Q: Which surface of this YheU family protein, from Gammaproteobacteria, does the nanobody cover?

Target: MEVPAANLAPETLRAIIESYIVREGTDYGEADYSLDNKVDQVKRQLERGEVLLMWDEVLESCNLITKAQWQRYLAESKAE

Starting nanobody: EVQLVESGGGLVQPGGSLTLSCAASGSSISTYTVAWYRQAPGKKRELVAGISSGGHTVYMDSVKGRFTISRDNAKNSVYLQMNSLRAEDTAVYYCAAIKNIFRRRWDYWGQGTLVTVSS

Computed backbone of the complex, before any changes:
Amino acid sequence: MEVPAANLAPETLRAIIESYIVREGTDYGEADYSLDNKVDQVKRQLERGEVLLMWDEVLESCNLITKAQWQRYLAESKAE
Amino acid sequence: EVQLVESGGGLVQPGGSLTLSCAASGSSISTYTVAWYRQAPGKKRELVAGISSGGHTVYMDSVKGRFTISRDNAKNSVYLQMNSLRAEDTAVYYCAAIKNIFRRRWDYWGQGTLVTVSS
């Protein structure tokens, strides 16, 4: 289930984004690229639909996935 | 509990158009991801297009620019507009709904509608 970011408390959204940044290991540049800048970049990606915020009801958690990952999950999902 | 029923399939000439409908009953699908799959004889079922609960869409490469997926939550329905149809688009088309994409298992499937593209 896709979750609108506006439905989350700001602290909760930030924690999810920080976990995503750590998980992806993305390098946004070497010098002076702060965690705040990385978080802002992910927020803009969310606004543009390049990253989706998805609820996992089994784990009771929100996860960020890229649109490419989302398409792969749909293509790989079992019919039965 | 949700039931999905596809309609709109039929026989059409190459270059023609069809609109498939996926009508849901029982419960709302507004929070579900819905996708269209197709299966040609002797082939594996393949993803055609998908639409998230937030309206984000994806398409397989061979249908981009020809097919459009949309949803109308007020009618509890999802549509696939198919334009510039080709013989290779001939298949049984299925809609499916999934609430938790991370389980990678569709919660509901329709029974399918046949699309035949032939001269």

A: It covers the target's N-terminus, a strand and loop from Leu52 to Val58, and a helix bearing Trp70, Tyr73 and Leu74, along with the tail beyond. Numbering is sequential along each chain and follows no antibody scheme. All structures and binding outcomes here are computed, not measured. Each trial starts from the best design so far, and its changes are kept only if predicted binding improves.

Q: What does Thr31→Val/Asn100→Gln do to the binder?

A: Thr31 in CDR1 rests against target Met1, and Asn100 in CDR3 hydrogen-bonds to target Asp56. The variant is predicted to bind about as well as the start, so neither change is kept. Val31 still touches Met1, while Gln100 gives up the hydrogen bond and lies against target Glu57. Both replacements seem tolerated, at least together.

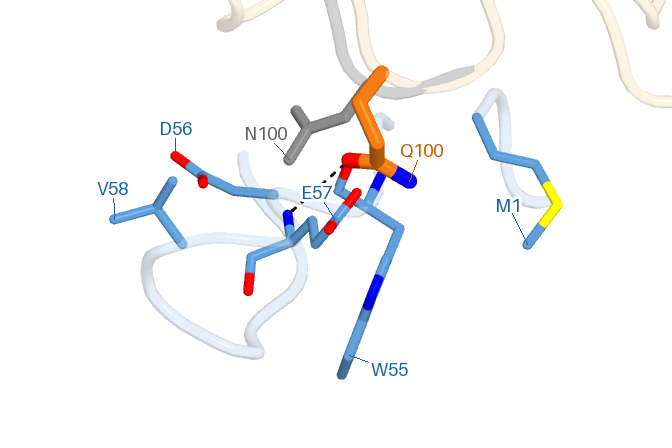
Asn100→Gln, with the old side chain gray, the new one orange, and target residues including Asp56 and Glu57 blue. Each close-up shows one of several predicted models, with close polar atoms joined by dashes; the text follows the consensus of the predictions, so the two can differ.

Q: And Phe102→Trp?

A: Phe102 in CDR3 sits among target Met54, Asp56, Ile65 and Tyr73. With tryptophan, the design is predicted to bind more tightly and becomes the best design so far. Trp102 keeps those neighbours, reaches target Asn63 and hydrogen-bonds to the Met54 backbone. Its larger ring probably fills the site better, and it offers an NH donor that phenylalanine lacks.

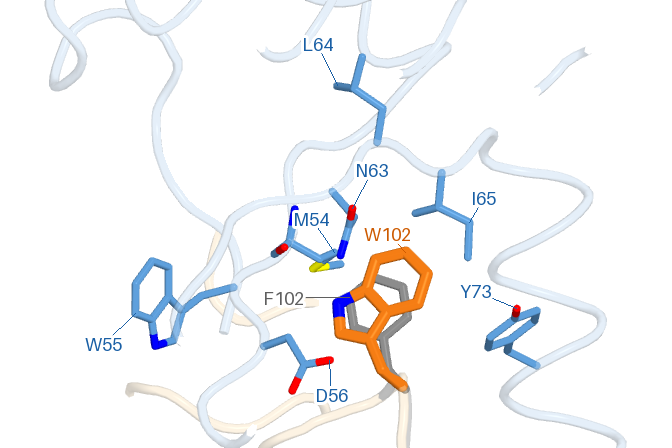
Phe102→Trp beside target Met54, Asp56, Asn63, Ile65 and Tyr73.

Q: What happens with His56→Val?

A: The binder's His56, in CDR2, hydrogen-bonds to target Glu2 and leans on target Leu52. This version is predicted to bind worse. Val56 touches target Gly49, Leu52, Lys67 and Trp70, but its side chain cannot bond to Glu2. The wider contact apparently does not make up for losing the polar ring.

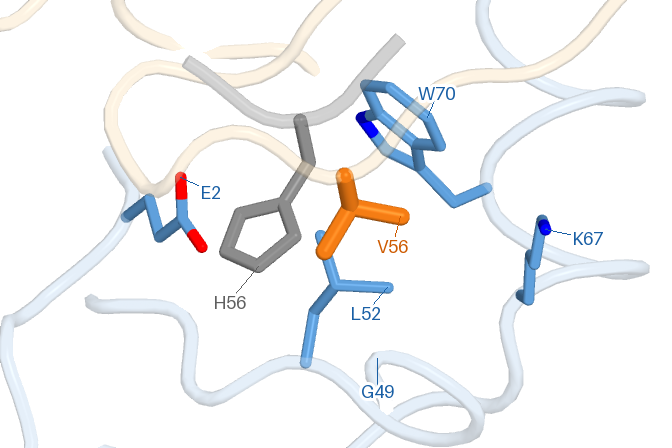
His56→Val with target Glu2, Gly49, Leu52, Lys67 and Trp70.

Q: How does Asn100→Lys fare?

A: It removes the amide that bonds to target Asp56, and the design is predicted to bind far more weakly. No reliable bound arrangement emerges, so contacts cannot explain the loss. Lysine might seem a natural partner for target Asp56 and Glu57, but nearby opposite charges do not guarantee that a long side chain can use them.

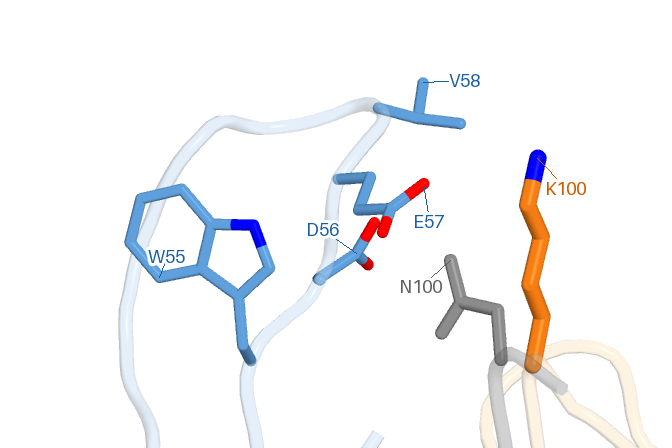
Asn100→Lys near target Trp55, Asp56, Glu57 and Val58.

Q: What about Thr57→Ala/Trp102→Leu?

A: Thr57 in CDR2 bonds through its backbone to target Lys67, while Trp102 occupies the site around target Met54. The pair is predicted to bind worse. Ala57 preserves the backbone bond, but Leu102 loses the bond to Met54 and the contacts with target Asn63 and Tyr73. That points toward leucine as the cause, though this trial alone cannot separate the changes.

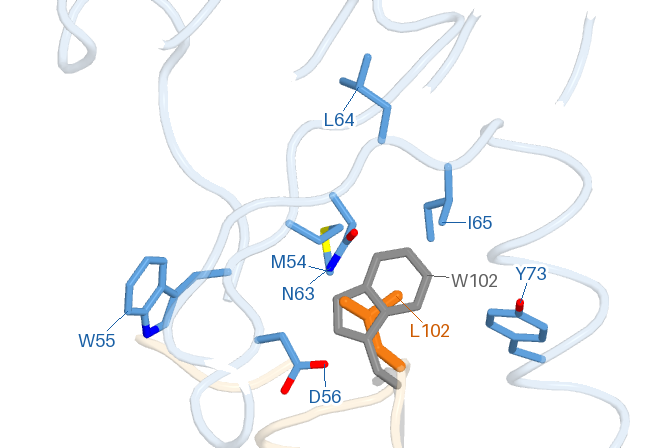
Trp102→Leu with target Met54, Asn63, Ile65 and Tyr73.

Q: And Ser52→Arg?

A: Ser52 in CDR2 hydrogen-bonds to target Glu2 and lies against target Trp70. With arginine there, the nanobody is predicted to bind much worse, and its placement on the target becomes uncertain. Arginine could in principle pair with Glu2, but a space that suits serine may simply be too small for it.

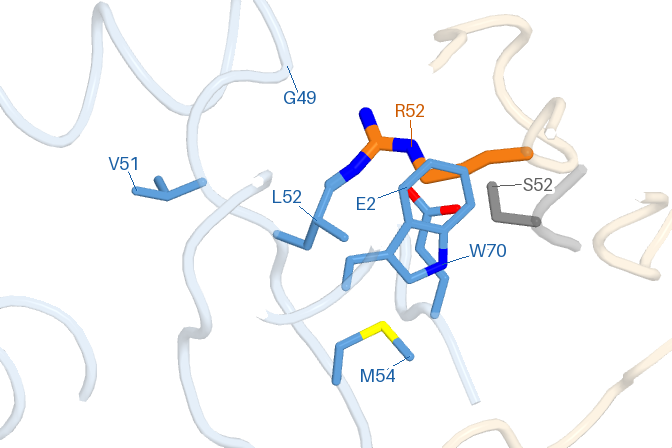
Ser52→Arg near target Glu2, Leu52, Met54 and Trp70.

Q: What does Trp102→Leu do by itself?

A: It again removes the ring that bonds to the target's Met54 backbone and reaches Asn63 and Tyr73. The design is predicted to bind more weakly. Leu102 retains only target Met54, Asp56 and Ile65 as neighbours, and binder Arg104 and Trp106 lose their backbone bonds to target Lys78. Leucine is thus enough to cause a loss without Ala57, probably because it underfills the site and has no side-chain donor.

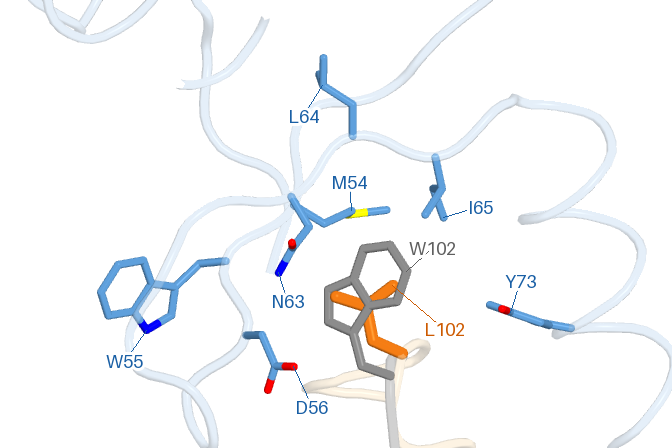
Trp102→Leu beside target Met54, Asp56, Ile65 and Tyr73.

Q: How about His56→Gly?

A: This removes the side chain linking the binder to target Glu2 and Leu52. The result is predicted to bind far worse, with no dependable structure for the complex. Valine at least offered a surface to pack against, whereas glycine offers almost none and may also loosen CDR2.

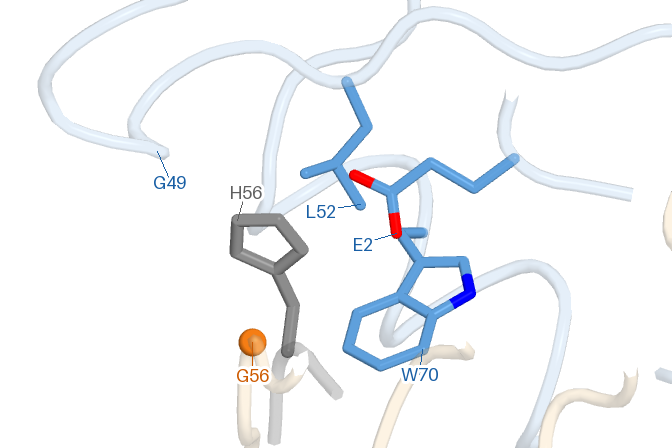
His56→Gly with target Glu2, Gly49, Leu52 and Trp70.

Q: What comes of Gly54→Leu/Ile101→Val?

A: Gly54 in CDR2 makes a backbone hydrogen bond to target Glu2, and Ile101 in CDR3 touches target Met54. This combination is predicted to bind better, so both changes join Trp102 in the best design so far. Leu54 trades the bond for packing against target Glu2 and Pro4, while Val101 touches target Met54 and Tyr73. Covering more of the target's N-terminus plausibly helps, but either change could be responsible.

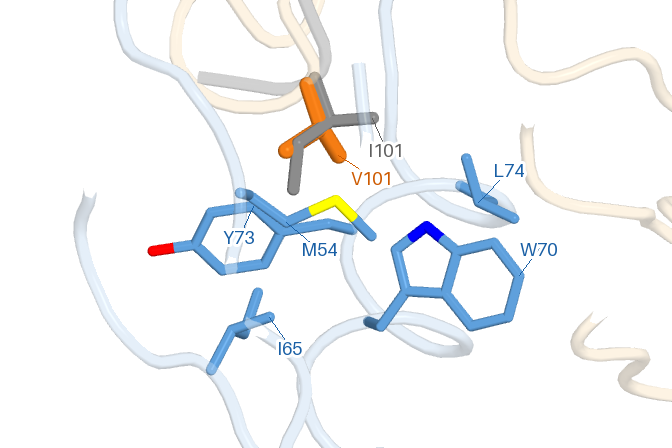
Ile101→Val among target Met54, Trp70, Tyr73 and Leu74.

Q: And Ser53→Arg?

A: Ser53 in CDR2 hydrogen-bonds to the backbone of target Glu2. The arginine variant is predicted to bind more weakly. Arg53 still bonds to Glu2 and also packs against it, so the contacts do not explain the decline. No salt bridge appears, and confining a long, charged side chain may cost more than it returns.

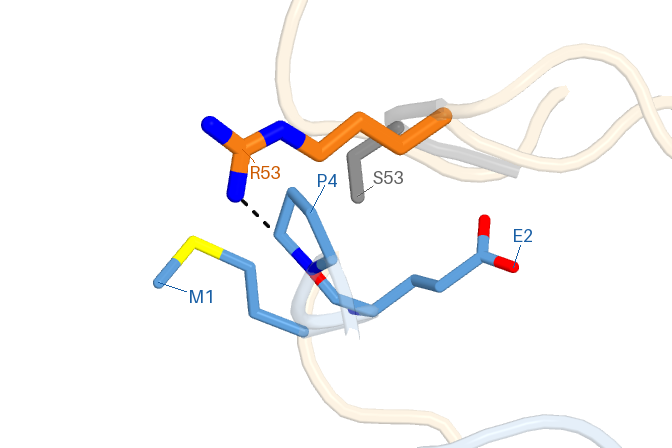
Ser53→Arg beside target Met1, Glu2 and Pro4.

Q: What about Ile98→Val/Asn100→Tyr?

A: Ile98 in CDR3 only grazes target Leu74 and Ser77, and Asn100 now rests against target Asp56. With both replaced, the design is predicted to bind much more weakly. Val98 has no consistent partner, and Tyr100 lies against target Met1 and Glu57. Binder His56 and Trp102 lose their hydrogen bonds to the target, suggesting that the bulky ring disturbs the wider fit.

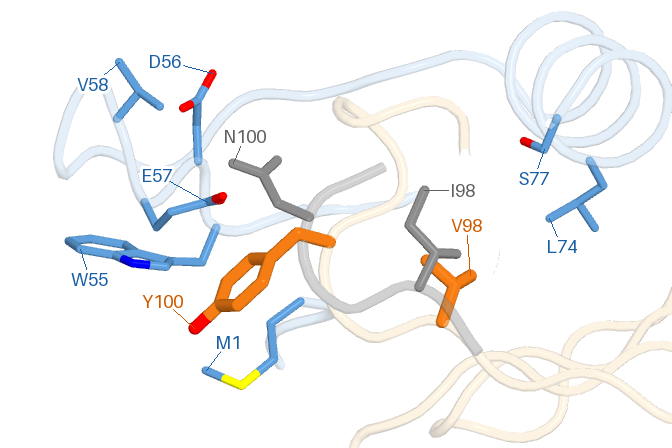
Ile98→Val/Asn100→Tyr with target Met1, Asp56, Glu57, Leu74 and Ser77.

Q: How does Arg104→Val/Trp106→Tyr turn out?

A: Both CDR3 residues make backbone hydrogen bonds with target Lys78. Arg104 also touches target Tyr73 and forms a salt bridge with Glu76, while Trp106 covers target Leu74 and Ser77. The variant is predicted to bind worse. Neither new residue keeps a stable contact, and binder Trp102 loses its hydrogen bond. The original side chains may hold the loop where its backbone can pair with the target's tail, though their separate contributions are unknown.

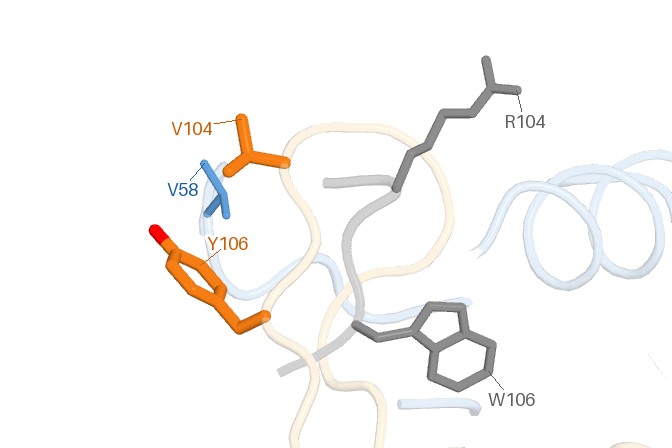
Arg104→Val/Trp106→Tyr with target Val58, the old binder superimposed on the new pose.

Q: And Leu54→Gly/Trp102→Phe?

A: Leu54 lies on target Glu2 and Pro4, and Trp102 bonds to the target's Met54 backbone. Returning both to their starting identities gives a design predicted to bind far worse than the best so far. Gly54 regains its bond to Glu2 but leaves Pro4, and Phe102 keeps tryptophan's neighbours without its hydrogen bond. This fits a role for that bond, and perhaps for leucine's packing too.

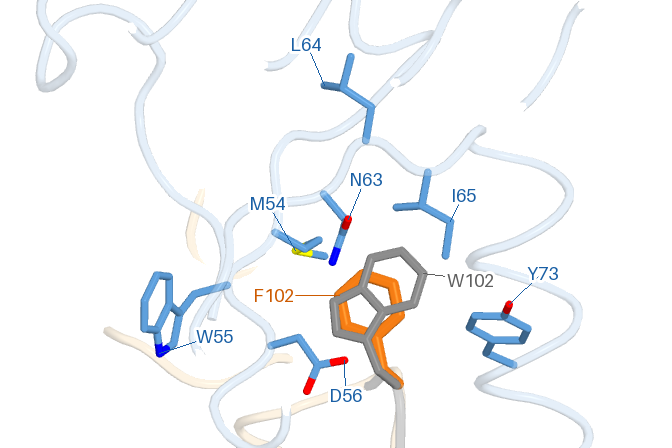
Trp102→Phe among target Met54, Asp56, Asn63, Ile65 and Tyr73.

Q: What does Asn100→Phe do?

A: It replaces the small polar side chain lying against target Asp56. The nanobody is predicted to bind much worse. Like tyrosine, Phe100 settles against target Met1 and Glu57, and binder His56 and Trp102 again lose their hydrogen bonds. Here the ring is the only change, which strengthens the inference that aromatic bulk at this position displaces contacts elsewhere.

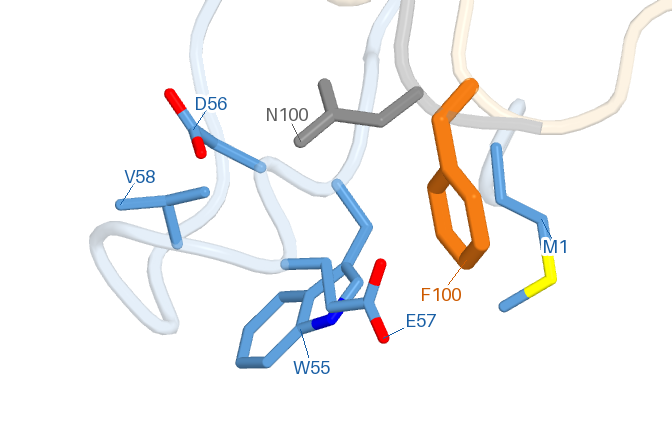
Asn100→Phe near target Met1, Asp56 and Glu57.

Q: What happens with Ser52→Tyr/Arg104→Lys?

A: Ser52 bonds to target Glu2 beside Trp70, and Arg104 engages target Tyr73, Glu76 and Lys78. This pair is predicted to bind far more weakly, and the complex is too uncertain for contacts to be read. Since lysine keeps the positive charge, crowding by tyrosine is the likelier cause, echoing arginine at binder position 52, but neither change is isolated.

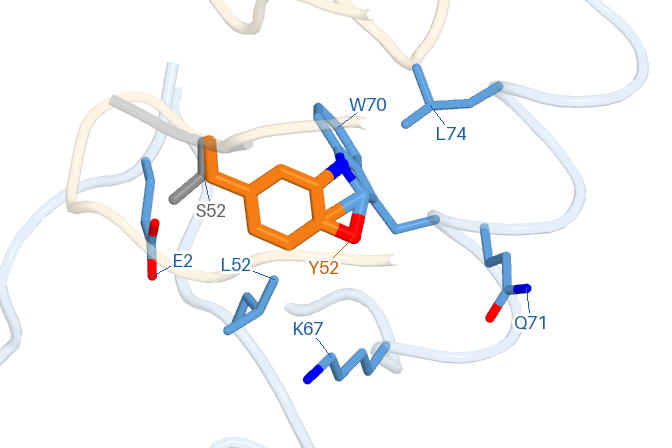
Ser52→Tyr with target Glu2, Leu52, Trp70 and Leu74.

Q: And Tyr59→Asn/Val101→Ala?

A: Tyr59 in CDR2 bonds through its backbone to target Gln71, while Val101 sits against target Met54 and Tyr73. Together the changes leave the design predicted to bind much worse. Asn59 merely brushes Gln71, and Ala101 touches target Tyr73 and Leu74 but leaves Met54. Binder Trp102 also switches its hydrogen bond from Met54 to target Asp56. Alanine may be too small to seat the loop, although Asn59 could contribute.

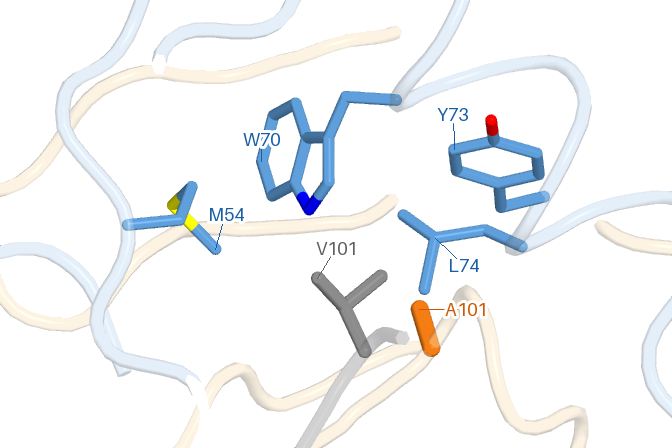
Val101→Ala beside target Met54, Trp70, Tyr73 and Leu74.

Q: How about Ser53→Val/His56→Asn?

A: Both original residues hydrogen-bond to target Glu2, Ser53 to its backbone, and His56 also packs against target Glu2 and Leu52. The variant is predicted to bind far worse. Val53 bonds to Glu2 only through its own backbone, and Asn56 keeps a Glu2 bond and the Leu52 contact but no longer packs against Glu2. Farther away, binder Trp102 and Trp109 lose hydrogen bonds. Simply bonding to Glu2 seems insufficient, so histidine's shape, serine's hydroxyl or both may matter.

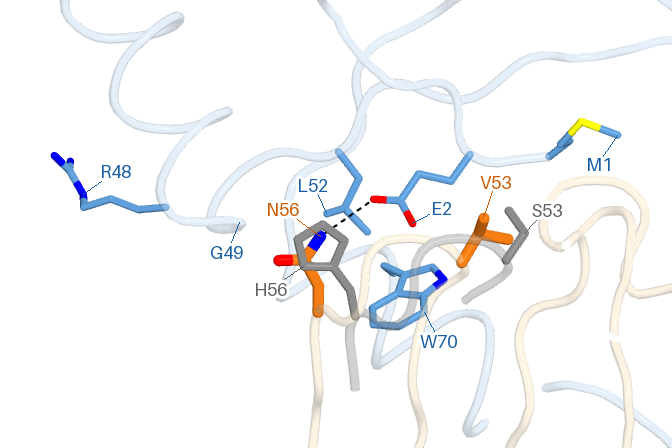
Ser53→Val/His56→Asn with target Met1, Glu2, Leu52 and Trp70.

Q: What comes of Ile98→Met/Asn100→Asp?

A: Ile98 scarcely reaches target Leu74 and Ser77, and Asn100 lies against target Asp56. The design is predicted to bind more tightly, and both changes are kept. Met98 packs against Leu74, whose backbone gains a hydrogen bond from binder Trp106. Asp100 touches target Glu57 and bonds to its backbone, despite sitting near the like-charged Asp56. Methionine's reach and aspartate's compact acceptor group may outweigh that repulsion, but neither can be credited alone.

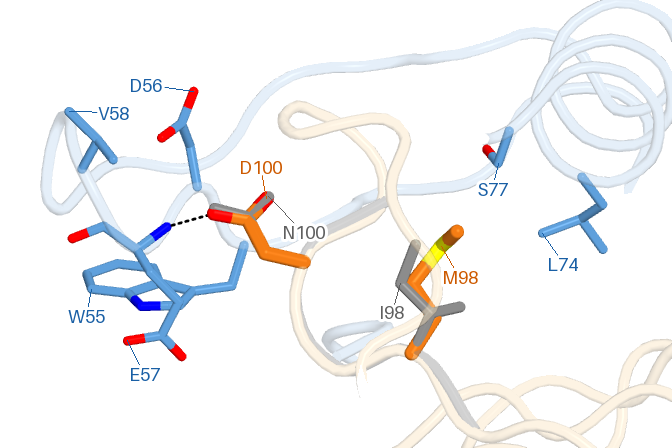
Ile98→Met/Asn100→Asp with target Asp56, Glu57, Leu74 and Ser77.

Q: Which design is best overall?

A: The one carrying Gly54→Leu/Ile98→Met/Asn100→Asp/Ile101→Val/Phe102→Trp. It is predicted to bind far better than the start, with a confidently modelled interface.

Final nanobody: EVQLVESGGGLVQPGGSLTLSCAASGSSISTYTVAWYRQAPGKKRELVAGISSLGHTVYMDSVKGRFTISRDNAKNSVYLQMNSLRAEDTAVYYCAAMKDVWRRRWDYWGQGTLVTVSS

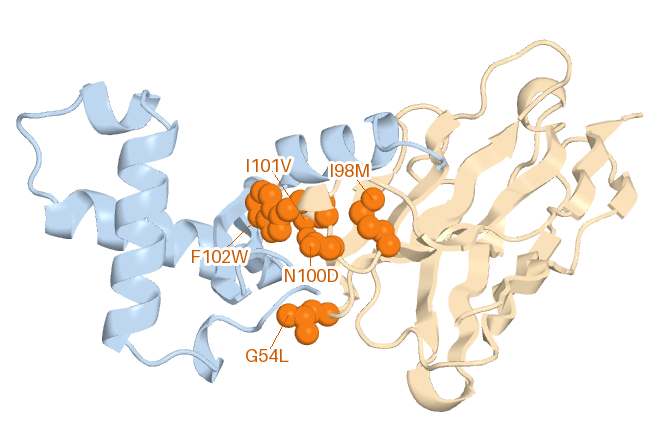
The final complex, with the target pale blue, the binder pale orange and side chains that differ from the start as orange spheres.

Q: So what does this target want from a binder?

A: In CDR3, the predictions favor tryptophan at 102, which fills the site between target Met54, Ile65 and Tyr73 and bonds to the backbone there. Beside it they favor a modest hydrophobic residue at 101, a compact polar one at 100, and methionine at 98 reaching target Leu74, though those gains come from paired changes. Binder Arg104 and Trp106 are best kept against the target's helix and tail.

In CDR2, they favor small serines at 52 and 53 and histidine at 56, all gathered around target Glu2, with leucine at 54, also from a paired change, extending toward target Pro4.

They disfavor bulk at binder position 52, arginine at 53, replacing His56, lysine or aromatic rings at 100, and smaller residues at 102. Although the target presents several acidic residues, predicted binding appears to depend more on close fit and well-placed hydrogen bonds than on added positive charge.